A methionine, with its flexible, oily side chain, sits among the helices of ORF19, a protein from Nitrosopumilaceae spindle-shaped virus. The surface around it was the target of a nanobody (VHH) of 116 residues.

Target sequence: MAKRGLDIMSLIVHLLNQISQYEVGNIDKLPTVKEYKKLFNSLDFDEIDNFLRGCESHISSVQKTEHLVESQKKDICHNVLVLYKMAKPIATKKMKSRLMGDLKQ

Starting nanobody: EVQLVESGGGLVQAGGSLRLFCAASGFPSAIYASAWLRQAPGKRREWVALIFISGSTSYADSVKDRFTISRDNAKNTVSLQMNSLKPEDTAIYFCARILPSGSNLWGQGTQVTVSS

Predicted structure:
């Protein structure tokens, strides 16, 4: 794969920032579920796998951050899980399609 | 050359349990995911369960809440715990690994037969 300059952790942080900005009223809408699915479908195997791993790593990192209060940790982790739950079925479908391609060979 | 070998298959009565294992015959390699698939007589091979490198799991609807995929990184094995088995679970079960290189590894399969 040609590298697209896409840093998966930067993508995660960007999506989380959008959610945070919406929650505080700085923007008035989020991407639709369809728009999120389009984004996740555009990721290749490495990118979507790294997205899932990045989400789990970010949850772990947030839970260890001493200067965040528990309500902040809960909110951030919840938002990470929303992204994760949207991405995981798409990652599963990509892996299944890879295996089904082998069965045709 | 790395090969996958399934074990733990056999004959079991409906409602029973079996645990399948999938071991690599060579040195561990990087993977994206490991999977179990099954093929019933006269049917196409179908996906059963998947475990990502992250540890996240996904299951086919027909086995959800009855089957559990897990891995043991120290032993380079993946297992499938099958509980509350039904006659429709009768199949040859195959393990697979999805590799970063663009190829997949497949096992030879192990027979599971669930009697009424």
């Amino acid at each position: 794969m040609a590298k697209r300059g896409l840093d998966i952790m930067s993508l995660i942080v960007h999506l989380l920032n959008q959610i945070s900005q919406y929650e505080v009223g700085n923007i008035d809408k989020l991407p639709t579920v369809k728009e999120y699915k389009k984004l996740f479908n555009s990721l290749d195997f490495d990118e979507i796998d790294n997205f899932l791993r990045g989400c789990e790593s970010h949850i772990s990192s947030v839970q260890k951050t001493e200067h965040l209060v528990e309500s902040q940790k809960k909110d951030i982790c919840h938002n990470v899980l929303v992204l994760y739950k949207m991405a995981k079925p798409i990652a599963t479908k990509k892996m299944k399609s890879r295996l089904m391609g082998d069965l045709k060979q | 050359e790395v090969q996958l070998v399934e074990s733990g298959g056999g004959l079991v009565q409906a409602g029973g349990s079996l645990r399948l294992f999938c071991a690599a015959s060579g040195f561990p390699s990087a993977i994206y995911a490991s999977a179990w698939l099954r093929q019933a007589p006269g049917k196409r091979r179908e996906w059963v369960a998947l475990i990502f490198i992250s540890g996240s799991t996904s299951y086919a609807d027909s086995v959800k809440d009855r089957f559990t995929i897990s891995r043991d990184n120290a032993k380079n094995t993946v297992s499938l715990q099958m509980n509350s088995l039904k006659p429709e679970d009768t199949a040859i079960y195959f393990c697979a690994r999805i590799l970063p290189s663009g190829s997949n590894l497949w096992g030879q399969g192990t027979q599971v037969t669930v009697s009424s």

None of these binders was made or tested, so every structure and outcome is a prediction. Residues are numbered sequentially along each chain, not by an antibody scheme.

## Round 1: P28T and A33S

The mutations P28T and A33S both fell in CDR1 of the starting nanobody, which could not be placed reliably on the target. With the pair, predicted association was favored over the start, and this variant became the current lead.

T28 made no lasting contact, whereas S33 lay against target F45 and the methionine, M95, and hydrogen-bonded to target D49. The new hydroxyl seemed the likelier contributor, though this round could not separate the mutations.

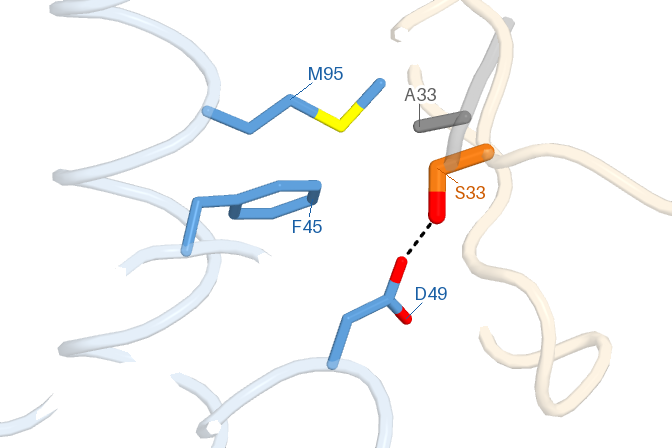
A33S beside target F45, D49 and M95, with the old side chain in gray, the new one in orange and target residues in blue. These views use one predicted model apiece and draw its polar contacts as dashes; the text counts only contacts that most of the models share.

## Round 2: F52I

F52I replaced a CDR2 ring that rested on target F45, L52, A91, T92 and M95. With isoleucine present, the binder's predicted hold loosened sharply.

No dependable binding arrangement remained. Isoleucine is also hydrophobic, but its smaller, branched shape probably could not cover a patch that the flat ring had spanned.

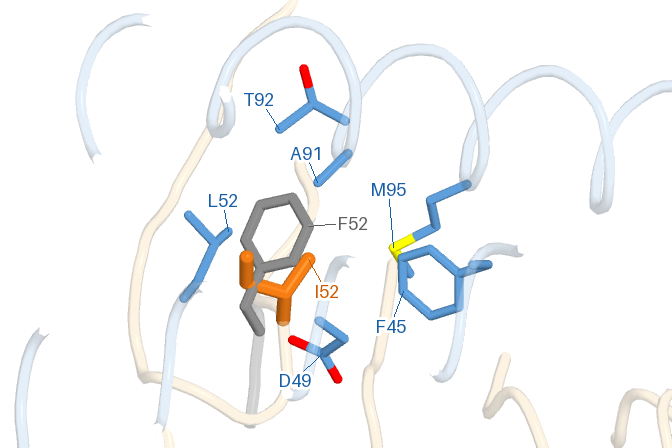
F52I amid target F45, D49, L52, A91, T92 and M95.

## Round 3: I98R

In CDR3, I98R changed a residue nestled against target F45, M95, R98 and L99. Grafting it onto the current lead greatly loosened the modelled grip.

The variant had no reliable placement. Arginine presumably brought a positive charge into largely oily surroundings, close to the like charge of target R98.

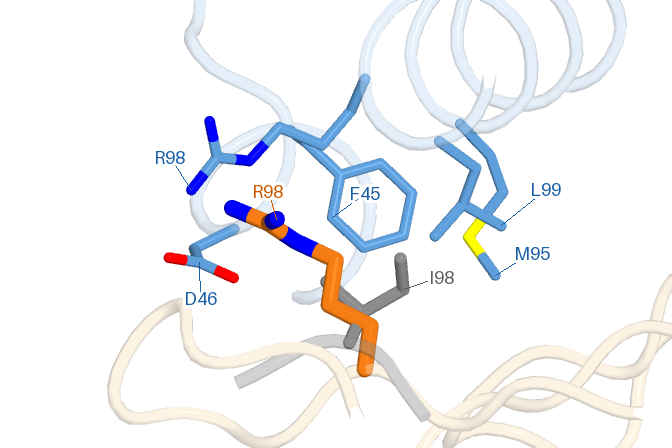
I98R with target F45, D46, M95, R98 and L99.

## Round 4: I53Q

I53Q altered a CDR2 residue that leaned on target D49 and R53 and hydrogen-bonded to D49 through its backbone. Once glutamine was introduced, the predicted interaction strengthened, and the mutation was carried forward.

Q53 kept those contacts and added a side-chain hydrogen bond to target D49. An amide likely suited these charged neighbors better than a hydrocarbon did. The gain came even though binder G102 and N104 each lost a hydrogen bond to target R98.

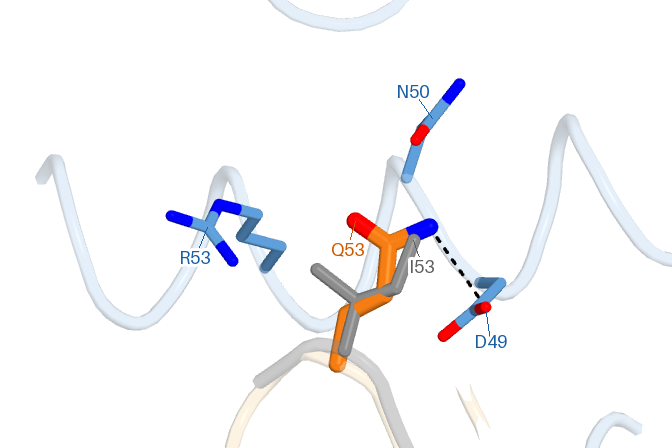
I53Q near target D49, N50 and R53.

## Round 5: S56R and T57S

S56R and T57S came together in CDR2. S56 had hydrogen-bonded to target Y84 and K88 and lain against the lysine, which the backbone of binder T57 also bonded. The variant looked, in the model, like a far worse binder than the current lead.

No convincing complex emerged. A bulky cation beside target K88 was a plausible cause, but the loss of threonine's methyl group may also have mattered.

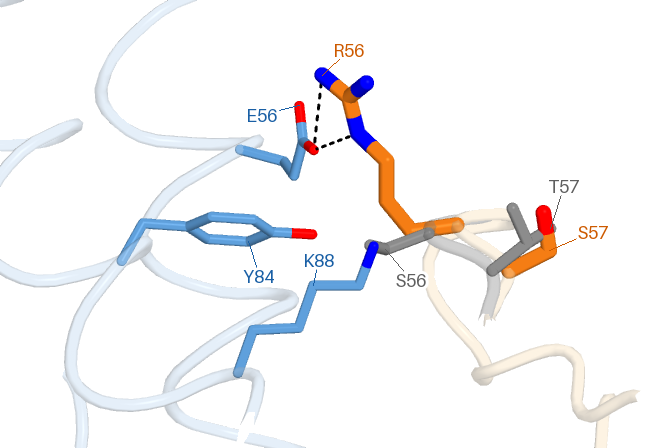
S56R and T57S with target E56, Y84 and K88.

## Round 6: I31Q

I31Q changed a CDR1 residue that only grazed target R53. Following the mutation, the nanobody was predicted to bind about as strongly as before, and the current lead stayed.

Q31 found no stable partner, while the backbone of binder G102 regained its bond to target R98. Position 31 seemed too peripheral to matter much.

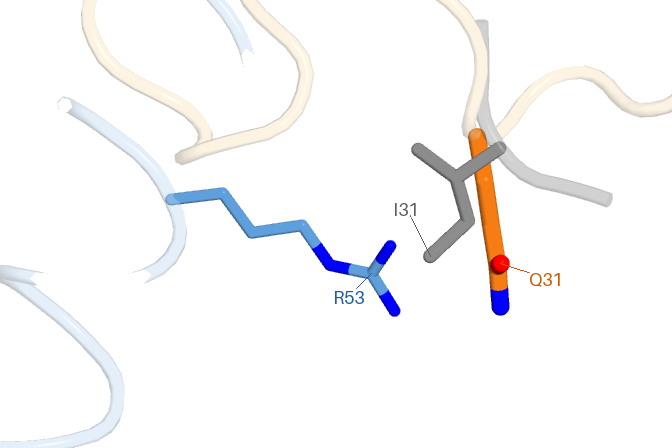
I31Q beside target R53.

## Round 7: I31V and S33T

I31V shortened the residue skimming target R53, and S33T added a methyl group to the serine contacting target F45, D49 and M95. For the binder carrying both, computed association was disfavored relative to the current lead.

V31 made no steady contact, and T33 kept the bond to target D49 but lost its packing. Binder F52, Q53 and S54 also lost contacts, although S58 and G102 gained hydrogen bonds. Threonine's branch may have nudged CDR2 aside, but neither mutation was tried alone.

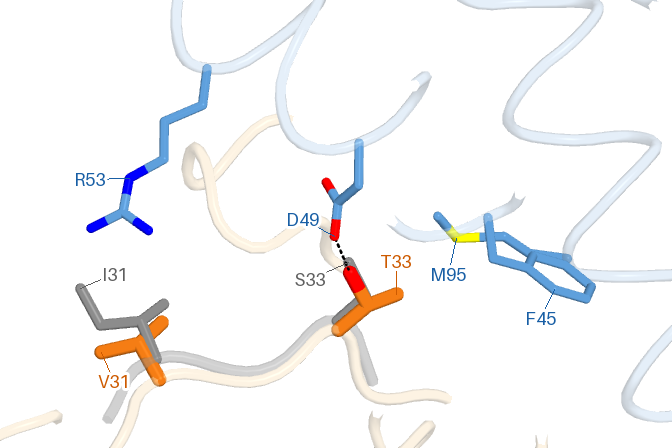
S33T and I31V with target F45, D49, R53 and M95.

## Round 8: S33L and G102S

S33L replaced the same serine, bonded to target D49, while G102S changed a CDR3 glycine that brushed target R98. With both present, the expected hold on the target loosened drastically.

The binder could no longer be positioned with confidence. Leucine has no hydroxyl and may have overfilled the space, though a contribution from G102S could not be excluded.

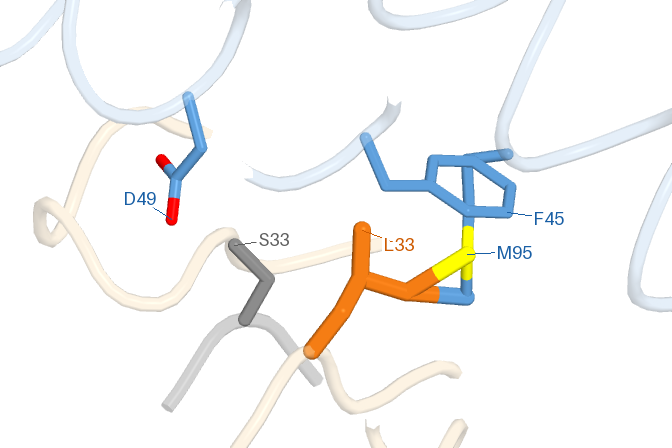
S33L with target F45, D49 and M95.

## Round 9: S54R

S54R enlarged a CDR2 serine that touched target L52 and hydrogen-bonded to target Y84. Adding it to the current lead severely weakened the predicted grip.

No trustworthy placement was found. Arginine was probably too long for this spot, and target R53 nearby could have repelled it.

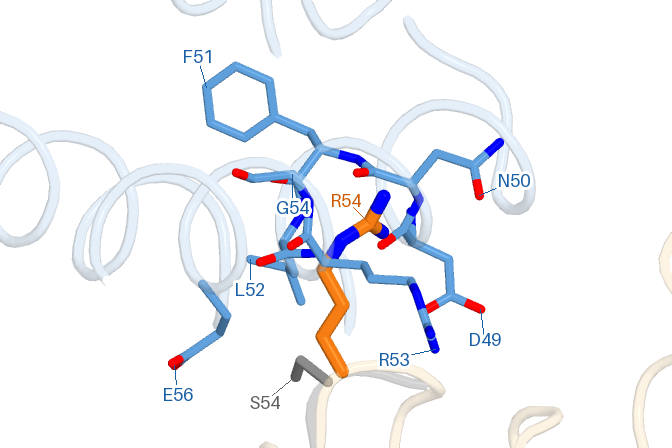
S54R, with the variant laid onto the earlier design's pose, among target residues including D49, L52, R53 and E56.

## Round 10: S33A

S33A restored the original alanine, removing the hydroxyl from a residue in contact with target F45, D49 and M95. Once it was introduced, the modelled interaction weakened.

A33 touched only target M95. Binder F52 lost target F45, and binder Q53 lost its side-chain bond and packing with target D49; new packing by binder Y32 did not compensate. This reversion isolated the serine's value, suggesting that its hydroxyl also helped seat CDR2.

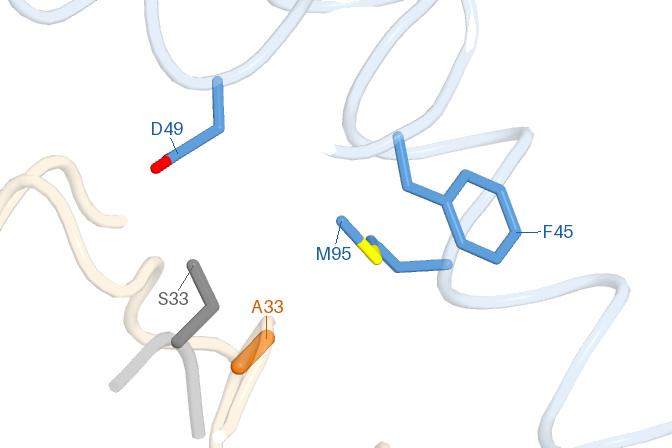
S33A beside target F45, D49 and M95.

## Round 11: G102Q

G102Q gave a side chain to the CDR3 glycine at the edge of target R98. The variant looked like a better predicted binder than the current lead, and replaced it.

The backbone of Q102 hydrogen-bonded to target R98, and binder N104 recovered its bond to that residue's backbone, while binder S103 lost its own bond to the arginine. Since the new side chain had no evident partner, the benefit may have come from restricting a flexible loop.

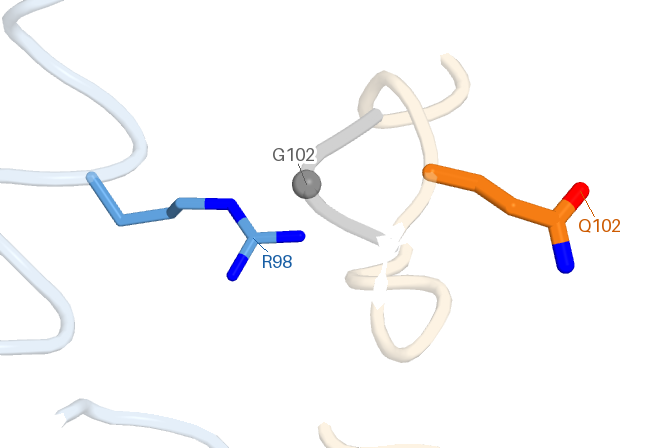
G102Q next to target R98.

## Round 12: I51D

I51D put an acid in place of a CDR2 isoleucine that scarcely reached target M95. Following this mutation, the nanobody was computed to bind more weakly.

D51 had the same marginal contact, but binder Q53 lost its backbone and side-chain bonds to target D49, despite extra packing by binder L50 and S54. The isoleucine probably supported the loop from within.

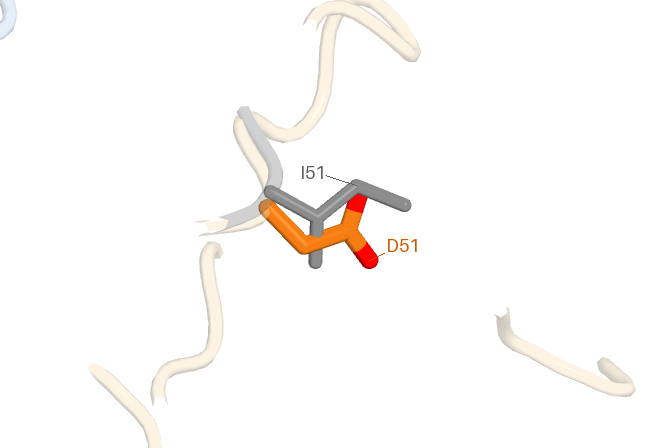
I51D, with no target residue close enough to be drawn.

## Round 13: N104H

N104H replaced a CDR3 asparagine that hydrogen-bonded to the backbone and side chain of target R98, and both bonded and packed with target D102. For this binder, predicted association was strongly disfavored relative to the current lead.

H104 retained target D102 and reached target L99, but the bonds to the arginine vanished, and binder F52 and S54 lost contacts too. The ring apparently could not reproduce the compact amide's bridging geometry.

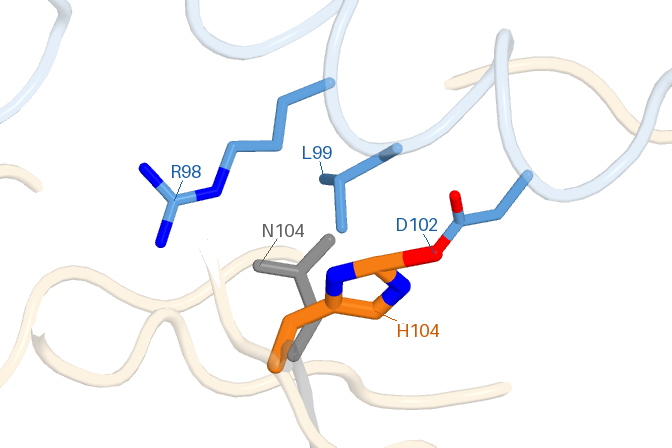
N104H with target R98, L99 and D102.

## Round 14: S101D

S101D changed a CDR3 serine whose backbone hydrogen-bonded to target D46. With aspartate present, the modelled hold loosened.

D101 had no persistent contact, and a backbone bond to target R98 passed from binder Q102 to S103. Repulsion between the new carboxylate and target D46 was a likely explanation.

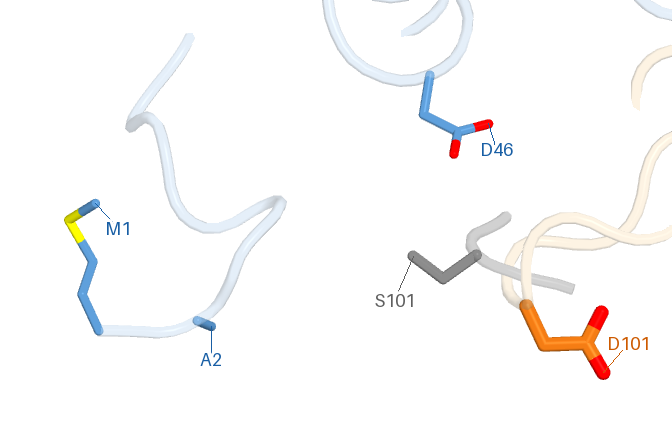
S101D near target M1, A2 and D46.

## Round 15: I31Y

I31Y placed an aromatic ring at a CDR1 position that by now had no steady contact. Grafting it onto the current lead left the predicted grip essentially unchanged, and it was not kept.

Y31 just reached target R53, while binder Q53 stopped packing there. As with glutamine, the result suggested a tolerant position on the rim.

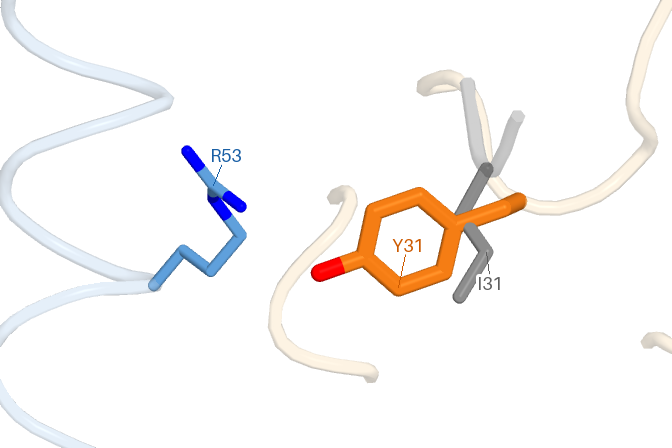
I31Y beside target R53.

## Round 16: S58E

S58E lengthened a CDR2 residue that lightly touched target T92. Once glutamate was introduced, the computed interaction strengthened, making this variant the current lead.

E58 packed against target K88 and T92 and formed a salt bridge with the lysine, while binder L50 gained contact with target K96. Glutamate seemingly supplied both the reach and the complementary charge that serine lacked.

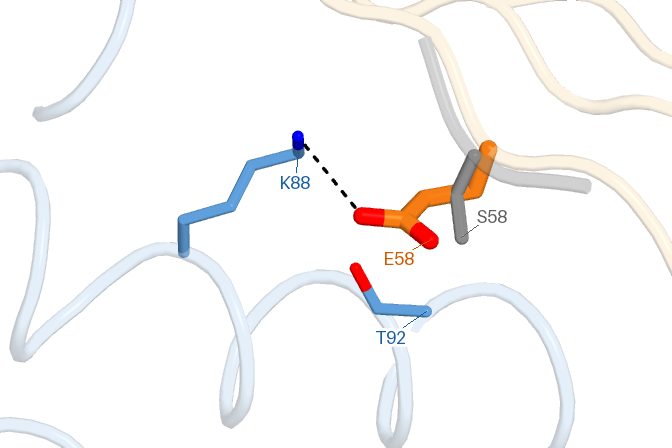
S58E with target K88 and T92.

## Round 17: A35L

A35L enlarged a CDR1 alanine in faint contact with target M95 and L99. The variant looked like a much poorer predicted binder than the current lead.

It gave no reliable complex. Although the neighbors were hydrophobic, there was probably too little room for leucine.

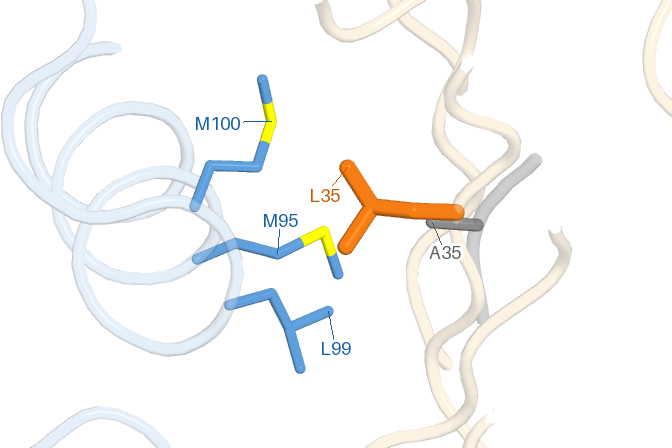
A35L near target M95, L99 and M100.

## Round 18: S54A

S54A removed the hydroxyl from the CDR2 serine that bonded to target Y84 and rested on target L52. Following the mutation, the nanobody was expected to bind more weakly.

A54 kept the packing but lost the hydrogen bond. Together with S54R, this suggested that the position needed both small size and a hydroxyl.

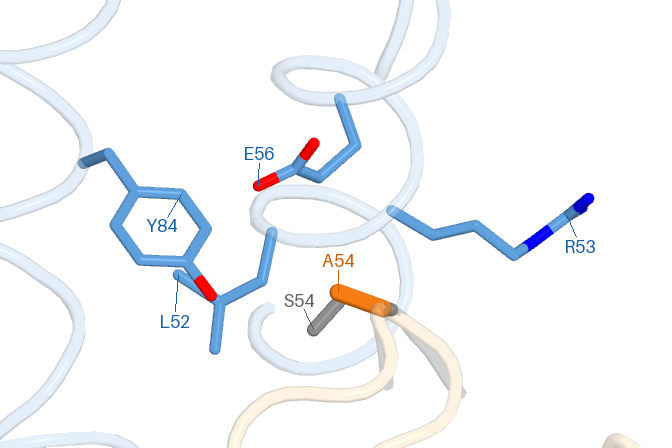
S54A with target L52, R53, E56 and Y84.

## Round 19: S33P

S33P put proline in place of the serine that touched target F45 and M95 and bonded to target D49. For the binder carrying it, modelled association was heavily disfavored relative to the current lead.

P33 preserved the packing without the hydrogen bond, and binder Q53 lost side-chain bonds to target D49 and R53, along with packing on the aspartate. Proline's rigid backbone may explain why the penalty exceeded that of alanine.

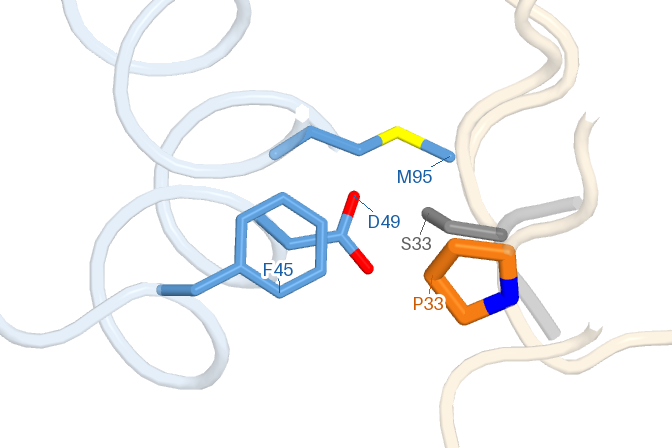
S33P beside target F45, D49 and M95.

## The resulting design

The best design was that of round 16, carrying P28T, A33S, I53Q, S58E and G102Q. It was predicted to bind far better than the start, with a confidently modelled interface.

Final sequence: EVQLVESGGGLVQAGGSLRLFCAASGFTSAIYSSAWLRQAPGKRREWVALIFQSGSTEYADSVKDRFTISRDNAKNTVSLQMNSLKPEDTAIYFCARILPSQSNLWGQGTQVTVSS

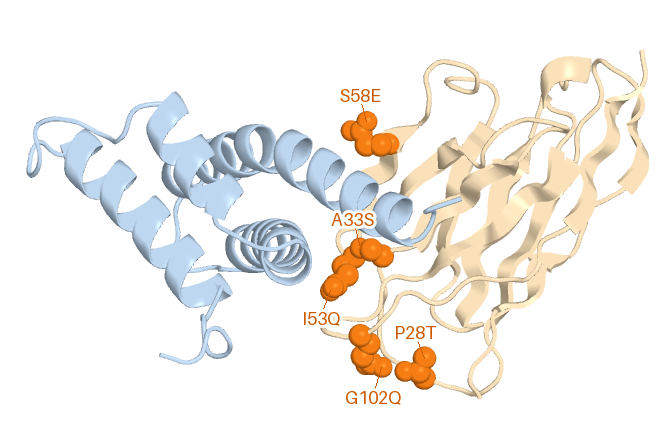
The whole final complex, with the target in pale blue, the binder in pale orange and the side chains that differ from the start as orange spheres.

## What the target wanted

The predictions favored hydrophobic cover for target F45 and M95, supplied by an aromatic ring at binder position 52 and an aliphatic side chain at 98. Binder L50 and framework residues R45, W47 and W106 extended the packing across target K96, L99 and L103, though none was varied.

Around this core, they favored closely fitted polar groups on the binder: serine at 33 and glutamine at 53 for target D49, serine at 54 for target Y84, glutamate at 58 for target K88, and asparagine at 104 for target R98 and D102. Binder S56 and T57 added hydrogen bonds, and glutamine was preferred to glycine at binder position 102, perhaps for loop shape.

They disfavored extra bulk at binder positions 35, 54 and 104, every replacement tried for S33, a positive charge at 98 and possibly 56, and aspartate at 51 or 101. Position 31 tolerated glutamine and tyrosine but offered no predicted gain.